# Shaping a nanobody against an ArsR family regulator

The target is an ArsR family transcriptional regulator from the TACK group.

Target sequence: MGFLAQWMPVPLEEIIVDLLRRRGGVVKDRELLTMLKAMLGDVSQRELIKALLKLELHDVVRVSNIKKNLRSVTLVKQEGG

Starting nanobody, numbered sequentially like the target: EVQLQASGGGLVQAGGSLRLSCAASRSTTRLYFMGWYRQAPGKQRELVASIIDERRIFYPDSVKGRFAISRDNAENTVYLQMNSLKPEDTAVYYCNTITDDLDIFWGQGTQVTVSS

The predicted pose of the binder on its target:
Amino acid sequence: MGFLAQWMPVPLEEIIVDLLRRRGGVVKDRELLTMLKAMLGDVSQRELIKALLKLELHDVVRVSNIKKNLRSVTLVKQEGG
Amino acid sequence: EVQLQASGGGLVQAGGSLRLSCAASRSTTRLYFMGWYRQAPGKQRELVASIIDERRIFYPDSVKGRFAISRDNAENTVYLQMNSLKPEDTAVYYCNTITDDLDIFWGQGTQVTVSS
């Protein structure tokens, strides 16, 4: 039960990856949040940050600071695809 | 630029059904996202259905099981089948799209009124 069983992306994380791919692999976190709110309704910054941390822990994305309260999210190249 | 035309609203009694349509202009056929929103007087606009990348469909809990979104790929038209309508579904319904370039376009609204 919980996160110890196995890694499986949830719909939010899958959509984040899809958005990154359509933007050529790099998107600012503020733009991601705007798009996610438009597509899924109420998505908070906290939910976005939590999803980005999970994606980074599994080497799917990298998060880099551009300046205070603005981050760049980069899709890590995936084997096989 | 994409122009959206929503239609199909009207007056219906509680428990009834309506089907909304939203046609995108022929100037583009590469639409990543199409969605339906509603706004009741004095309330914030809220998402009620979406199709993402022609495959992933999402509904918030307030309409799940009652509303169904579908898309005609050939005509760039999205539909919203609304069943088991309640007075709280009364709102102006809007459609929008997000293109492959992630530009957002909105249509004009269509009024849905559900009487008790």

All structures and outcomes here come from computational prediction, not from experiments.

## CDR1, CDR3 and the helical surface

The first candidate combines Y32R in CDR1, R56K in CDR2 and L102W in CDR3, and gives a predicted loss. In the starting binder, Y32 hydrogen-bonds to target D18, R56 forms a salt bridge with target E14, and L102 rests against target R23 and M35. The candidate has no reliable pose, and no single mutation can be blamed.

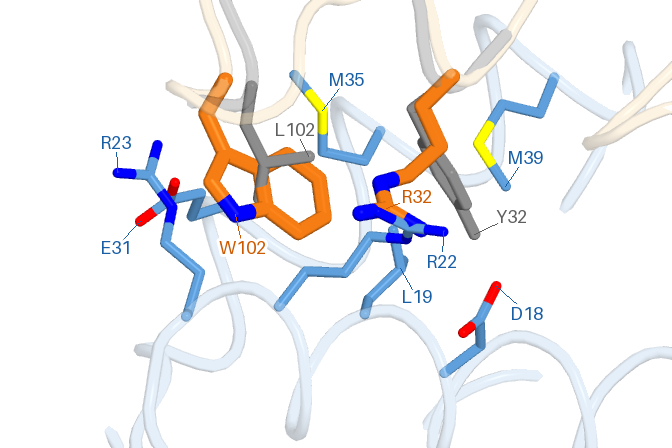
L102W and Y32R, overlaid on the earlier pose near target D18, R22, R23 and M35, with old side chains gray, new ones orange and target residues blue. In every panel, a dashed line is a polar contact in that particular model; the description keeps to bonds found in a majority of the models.

Y32W alone is also a predicted loss. Tyrosine fits against target D18, L19, R22 and M39, whereas tryptophan leaves the pose uncertain. Its larger ring may be too bulky here.

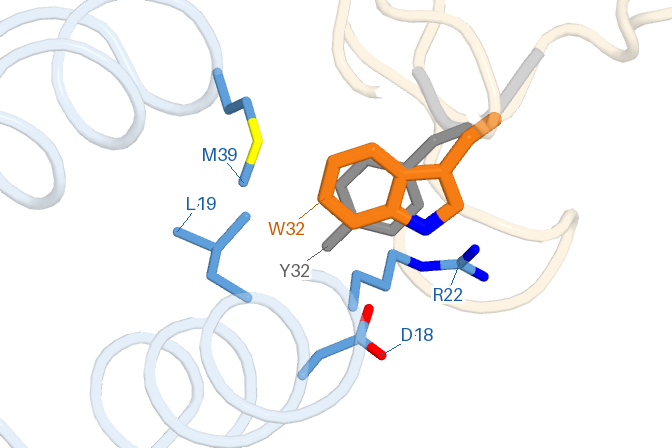
Y32W, overlaid on the earlier pose beside target D18, L19, R22 and M39.

I98L in CDR3 brings a predicted gain and becomes the current lead. Isoleucine touches target M35 and M39, while leucine keeps only M39. Elsewhere, the binder loses R56's salt bridge and I104's contact with M35, but D53 no longer sits close to the like-charged target D18. That relief or leucine's different branching may help, though the contacts give no clear explanation.

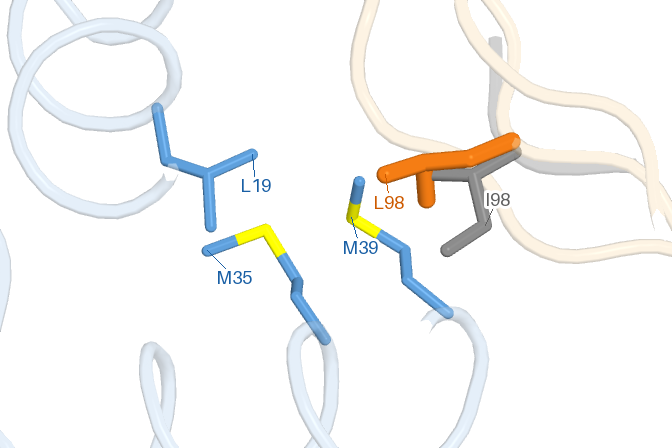
I98L near target L19, M35 and M39, with the old binder overlaid on the new pose.

Pairing F33I in CDR1 with L102W produces a large predicted loss. In the current lead, F33 lies against target A38 and M39, and L102 against L19, R22, R23 and M35. Both replacements remain hydrophobic, yet no dependable pose emerges, and their effects cannot be separated.

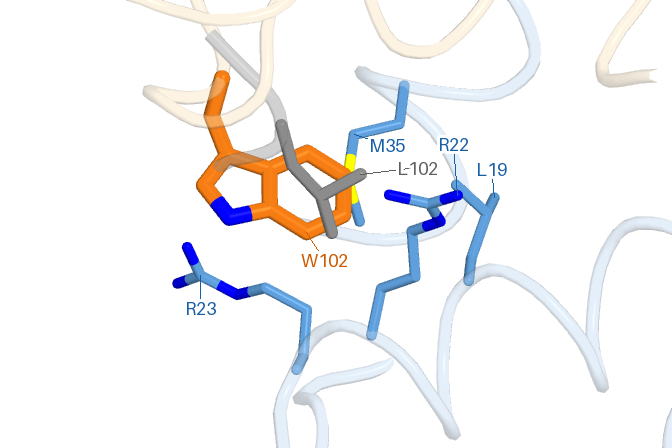
L102W beside target L19, R22, R23 and M35.

## CDR2 and the charged patch

R55Q and I57Q in CDR2, together with D100N in CDR3, give a predicted loss. Binder R55 had paired with target E14 and I57 had grazed Q6, W7 and M8, but neither glutamine makes a lasting contact. At binder position 100, a salt bridge to target R22 becomes a hydrogen bond. Losing these charge pairs plausibly contributes.

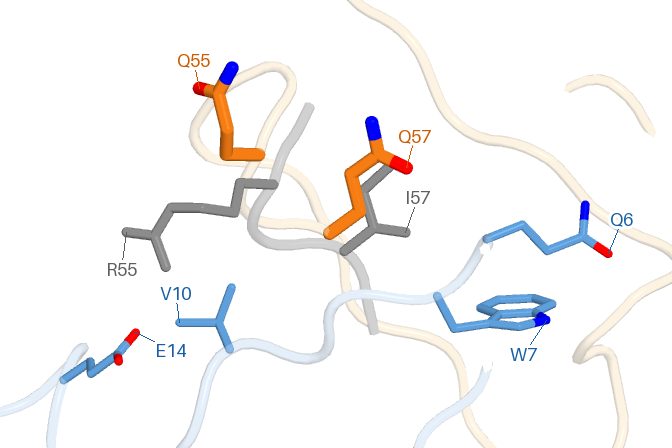
I57Q and R55Q near target Q6, W7, V10 and E14.

## CDR1 and the surface around target M39

F33G yields a large predicted gain and joins I98L in the current lead. The ring that lay on target A38 and M39 is gone, and glycine only brushes M39. Binder Y32 and I52 also lose M39, but new contacts join binder L47 to target G41, F58 to P11 and I104 to T34. Removing bulk may let the whole nanobody settle more comfortably.

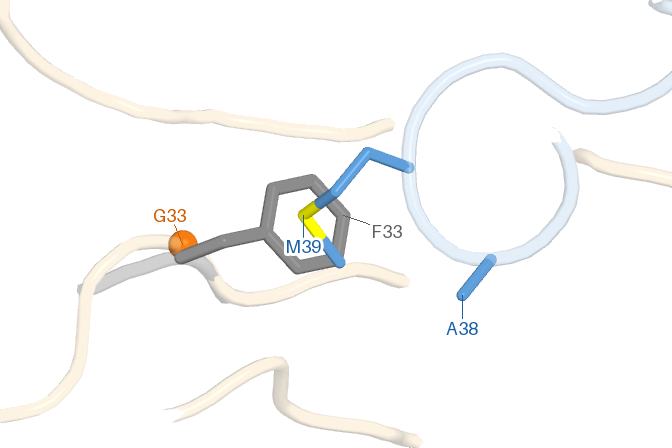
F33G beside target A38 and M39.

With Y32F, the prediction is essentially unchanged, so the current lead stays. Phenylalanine gives up the hydrogen bond to target D18 but still covers D18, L19 and R22, while binder L102 slips off R22. The ring appears to matter more than its hydroxyl.

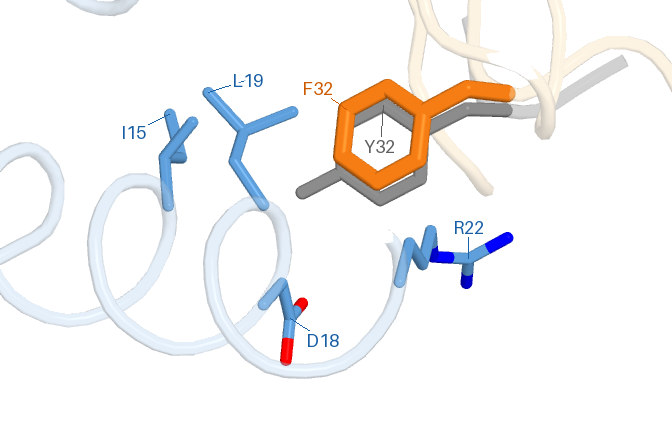
Y32F among target I15, D18, L19 and R22.

A large predicted loss follows G33L with D100E, and the pose becomes unreliable. Leucine restores bulk near target M39, while glutamate keeps the charge that paired with target R22 but lengthens its reach. Either could disturb the fit.

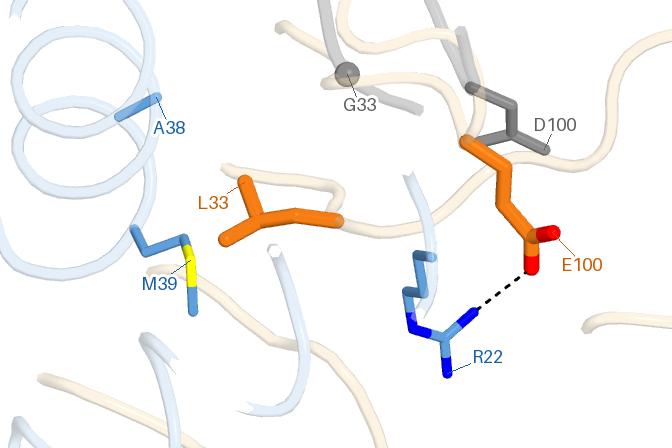
D100E and G33L near target R22, A38 and M39.

## CDR3 and the neighbouring loops

T97S in CDR3 causes a large predicted loss. Threonine only skims target M39, and serine makes no consistent contact. So small a difference does not explain the result, although threonine's branched side chain may support the loop's base.

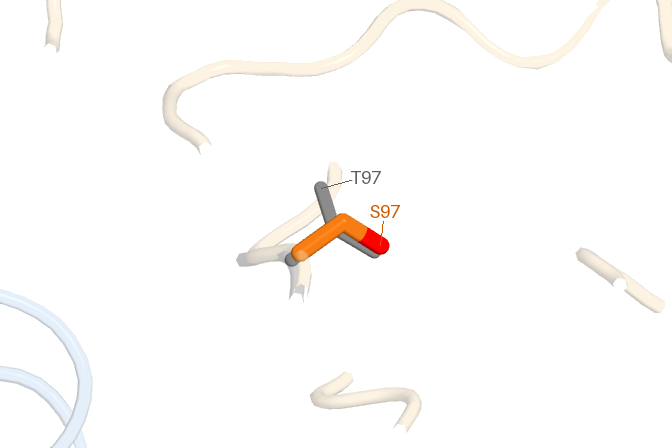
T97S, with no target residue near enough to be drawn.

The next candidate carries I52Q in CDR2 with L98A and I104L in CDR3, and the result is a large predicted loss. In the current lead, I52 meets target I15, L98 meets M35 and M39, and I104 meets T34 and A38. Making the first polar, shrinking the second and reshaping the third leaves no trustworthy pose, with the individual effects unresolved.

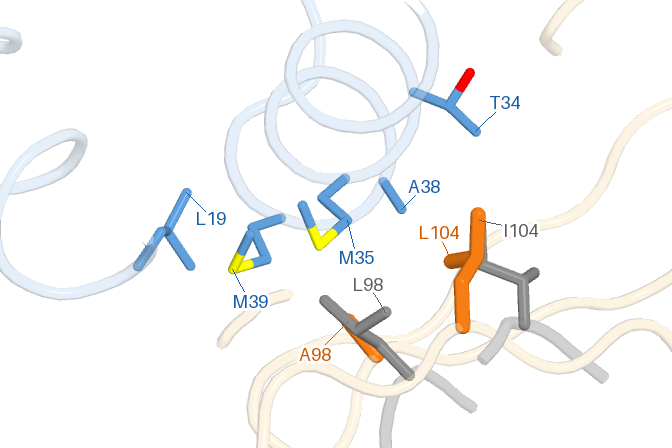
I104L and L98A near target L19, T34, M35, A38 and M39.

I104T by itself amounts to a large predicted loss. Threonine keeps target A38 but loses T34, and binder L102 loses target R22. A smaller, more polar side chain probably covers this part of the helix less well.

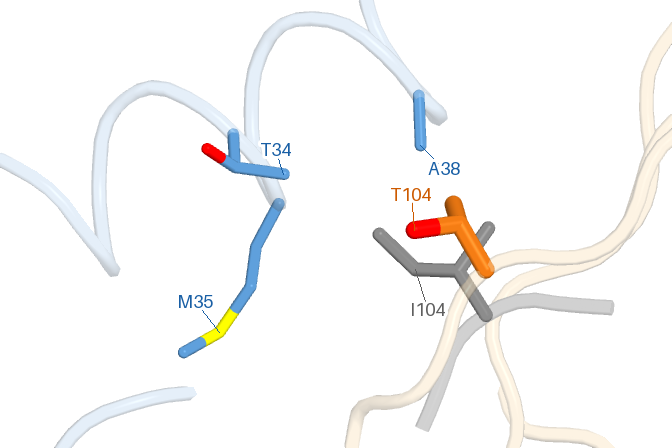
I104T beside target T34, M35 and A38.

For D100P, the outcome is a large predicted loss. Aspartate lies along target R22 and forms a salt bridge with it, whereas proline hardly reaches it. Binder I52, F58 and L98 also lose contacts, suggesting that the missing charge or proline's rigid backbone unsettles the wider interface.

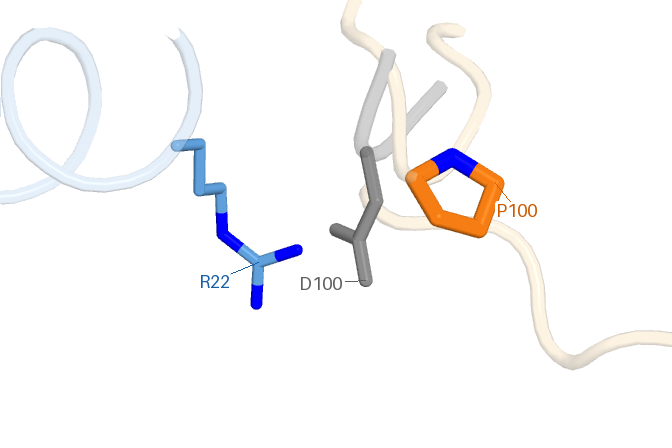
D100P beside target R22.

G33M in CDR1 registers a predicted loss. Methionine presses against target M39, and binder Y32 and I52 regain their contacts with it too. This resembles the arrangement with F33, supporting the inference that room at position 33 is worth more than extra packing.

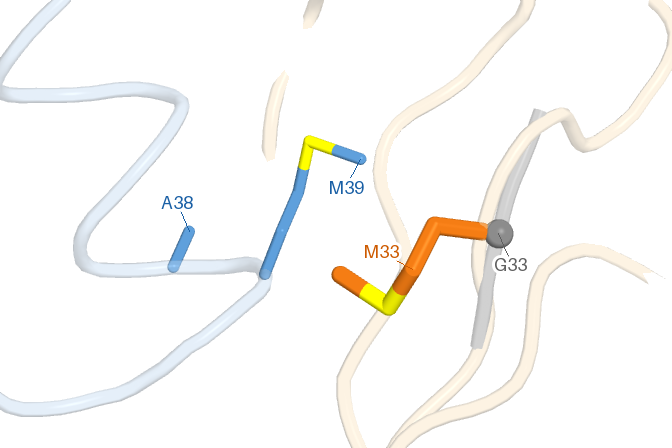
G33M near target A38 and M39, with the old binder overlaid on the new pose.

D100Q leads to a predicted loss. Glutamine hydrogen-bonds to target R22 but lacks aspartate's salt bridge and packing. Together with the other replacements here, this suggests that a short, negatively charged side chain suits the arginine best.

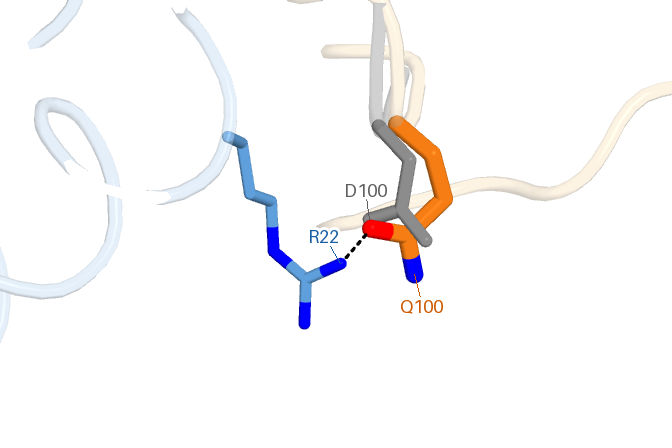
D100Q beside target R22.

## CDR3 and the area between target L19 and M35

L102F comes out as a predicted loss. Phenylalanine touches the same target residues as leucine, namely L19, R22, R23 and M35, while binder F58 loses target P11. The ring reaches nothing new, but the contacts say little about why it fares worse.

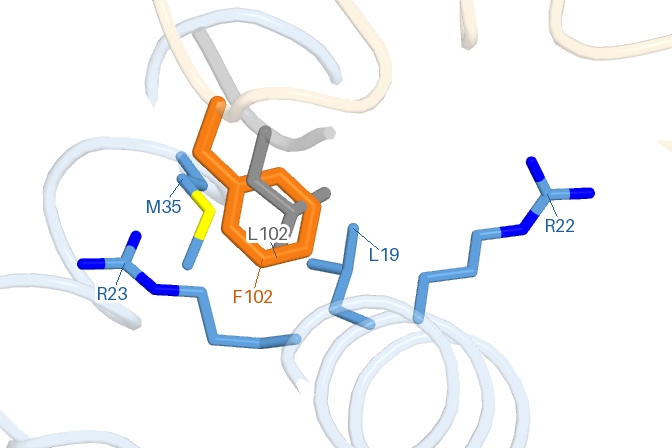
L102F among target L19, R22, R23 and M35.

L102W with its CDR3 neighbour D103N delivers a predicted gain, and both enter the current lead. Tryptophan leaves target R22 but keeps L19, R23 and M35, extends to L20, V27, E31 and L32, and hydrogen-bonds to the backbone of L19. Its broad ring and NH donor seem well suited to this site. Binder position 103 has no stable contact before or after, yet removing its charge could still contribute. The earlier candidates containing L102W carried other mutations and lacked G33, so context probably matters.

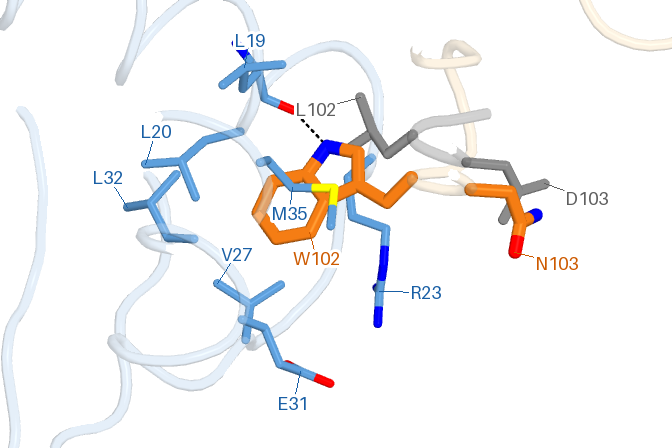
L102W and D103N, shown with target L19, L20, R23, V27, E31, L32 and M35.

## Contacts across the binder's loops

Combining R56M in CDR2 with L98I and I104M in CDR3 results in a large predicted loss. Binder R56 now pairs with target D18, despite lying near the positive R22, and methionine cannot form that salt bridge. The other mutations reshape side chains lying against target T34, M35, A38 and M39. With no credible pose, the cause remains open.

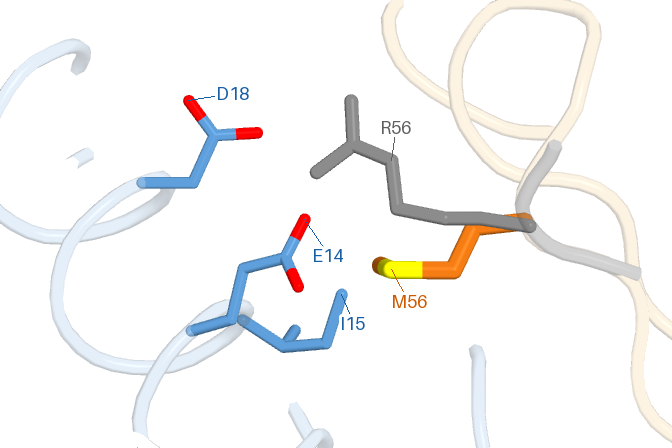
R56M, overlaid on the earlier pose near target E14, I15 and D18.

R30Q and Y32F in CDR1, with F58I in CDR2, give a predicted gain and are carried forward. Q30 has no persistent contact, but it removes a positive charge near target R22. F32 drops the hydrogen bond to target D18 and adds packing on M39, while I58 keeps target L40 and trades I15 for M8. Y32F alone was neutral in an earlier lead, so the other mutations may be responsible, but neither is tested separately.

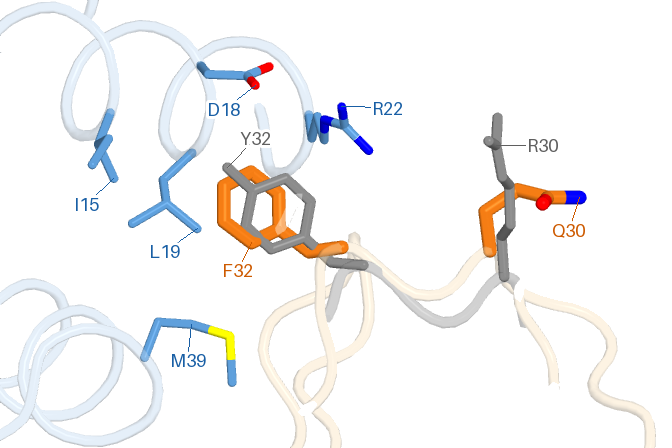
Y32F and R30Q near target I15, D18, L19, R22 and M39.

## What the target asks of a binder

This last candidate is the best overall, with a confidently modelled interface and a large predicted gain over the start. It carries R30Q, Y32F, F33G, F58I, I98L, L102W and D103N.

Final nanobody: EVQLQASGGGLVQAGGSLRLSCAASRSTTQLFGMGWYRQAPGKQRELVASIIDERRIIYPDSVKGRFAISRDNAENTVYLQMNSLKPEDTAVYYCNTLTDDWNIFWGQGTQVTVSS

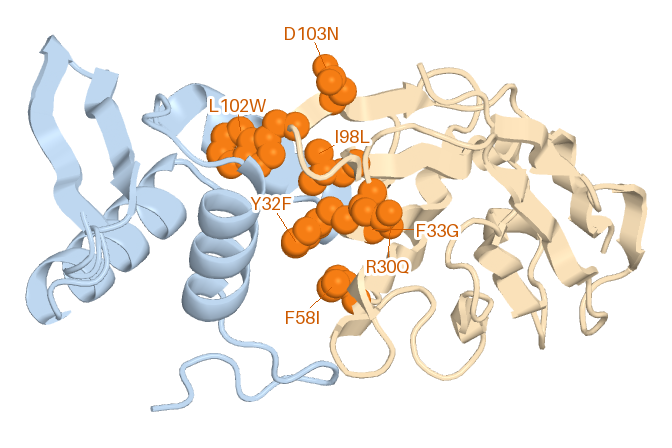
The whole final complex, with the target pale blue, the binder pale orange and side chains that differ from the start as orange spheres.

The predictions favor hydrophobic coverage of the target helices around L19, M35 and M39. On the binder, that means phenylalanine or tyrosine at 32, leucine at 98, isoleucine at 104 and, alongside G33 and N103, tryptophan at 102. Binder I52 and I58 extend the coverage to target I15, M8 and L40.

Polar contacts complete the modelled interface. Binder D100 pairs with target R22 and R56 with D18, while Y37, S50 and N96 hydrogen-bond to the target backbone from K37 to M39.

The predictions also favor glycine at binder position 33 and threonine at 97. They argue against bulk at 33, tryptophan at 32, phenylalanine at 102, a small polar residue at 104 and an uncharged one at 100.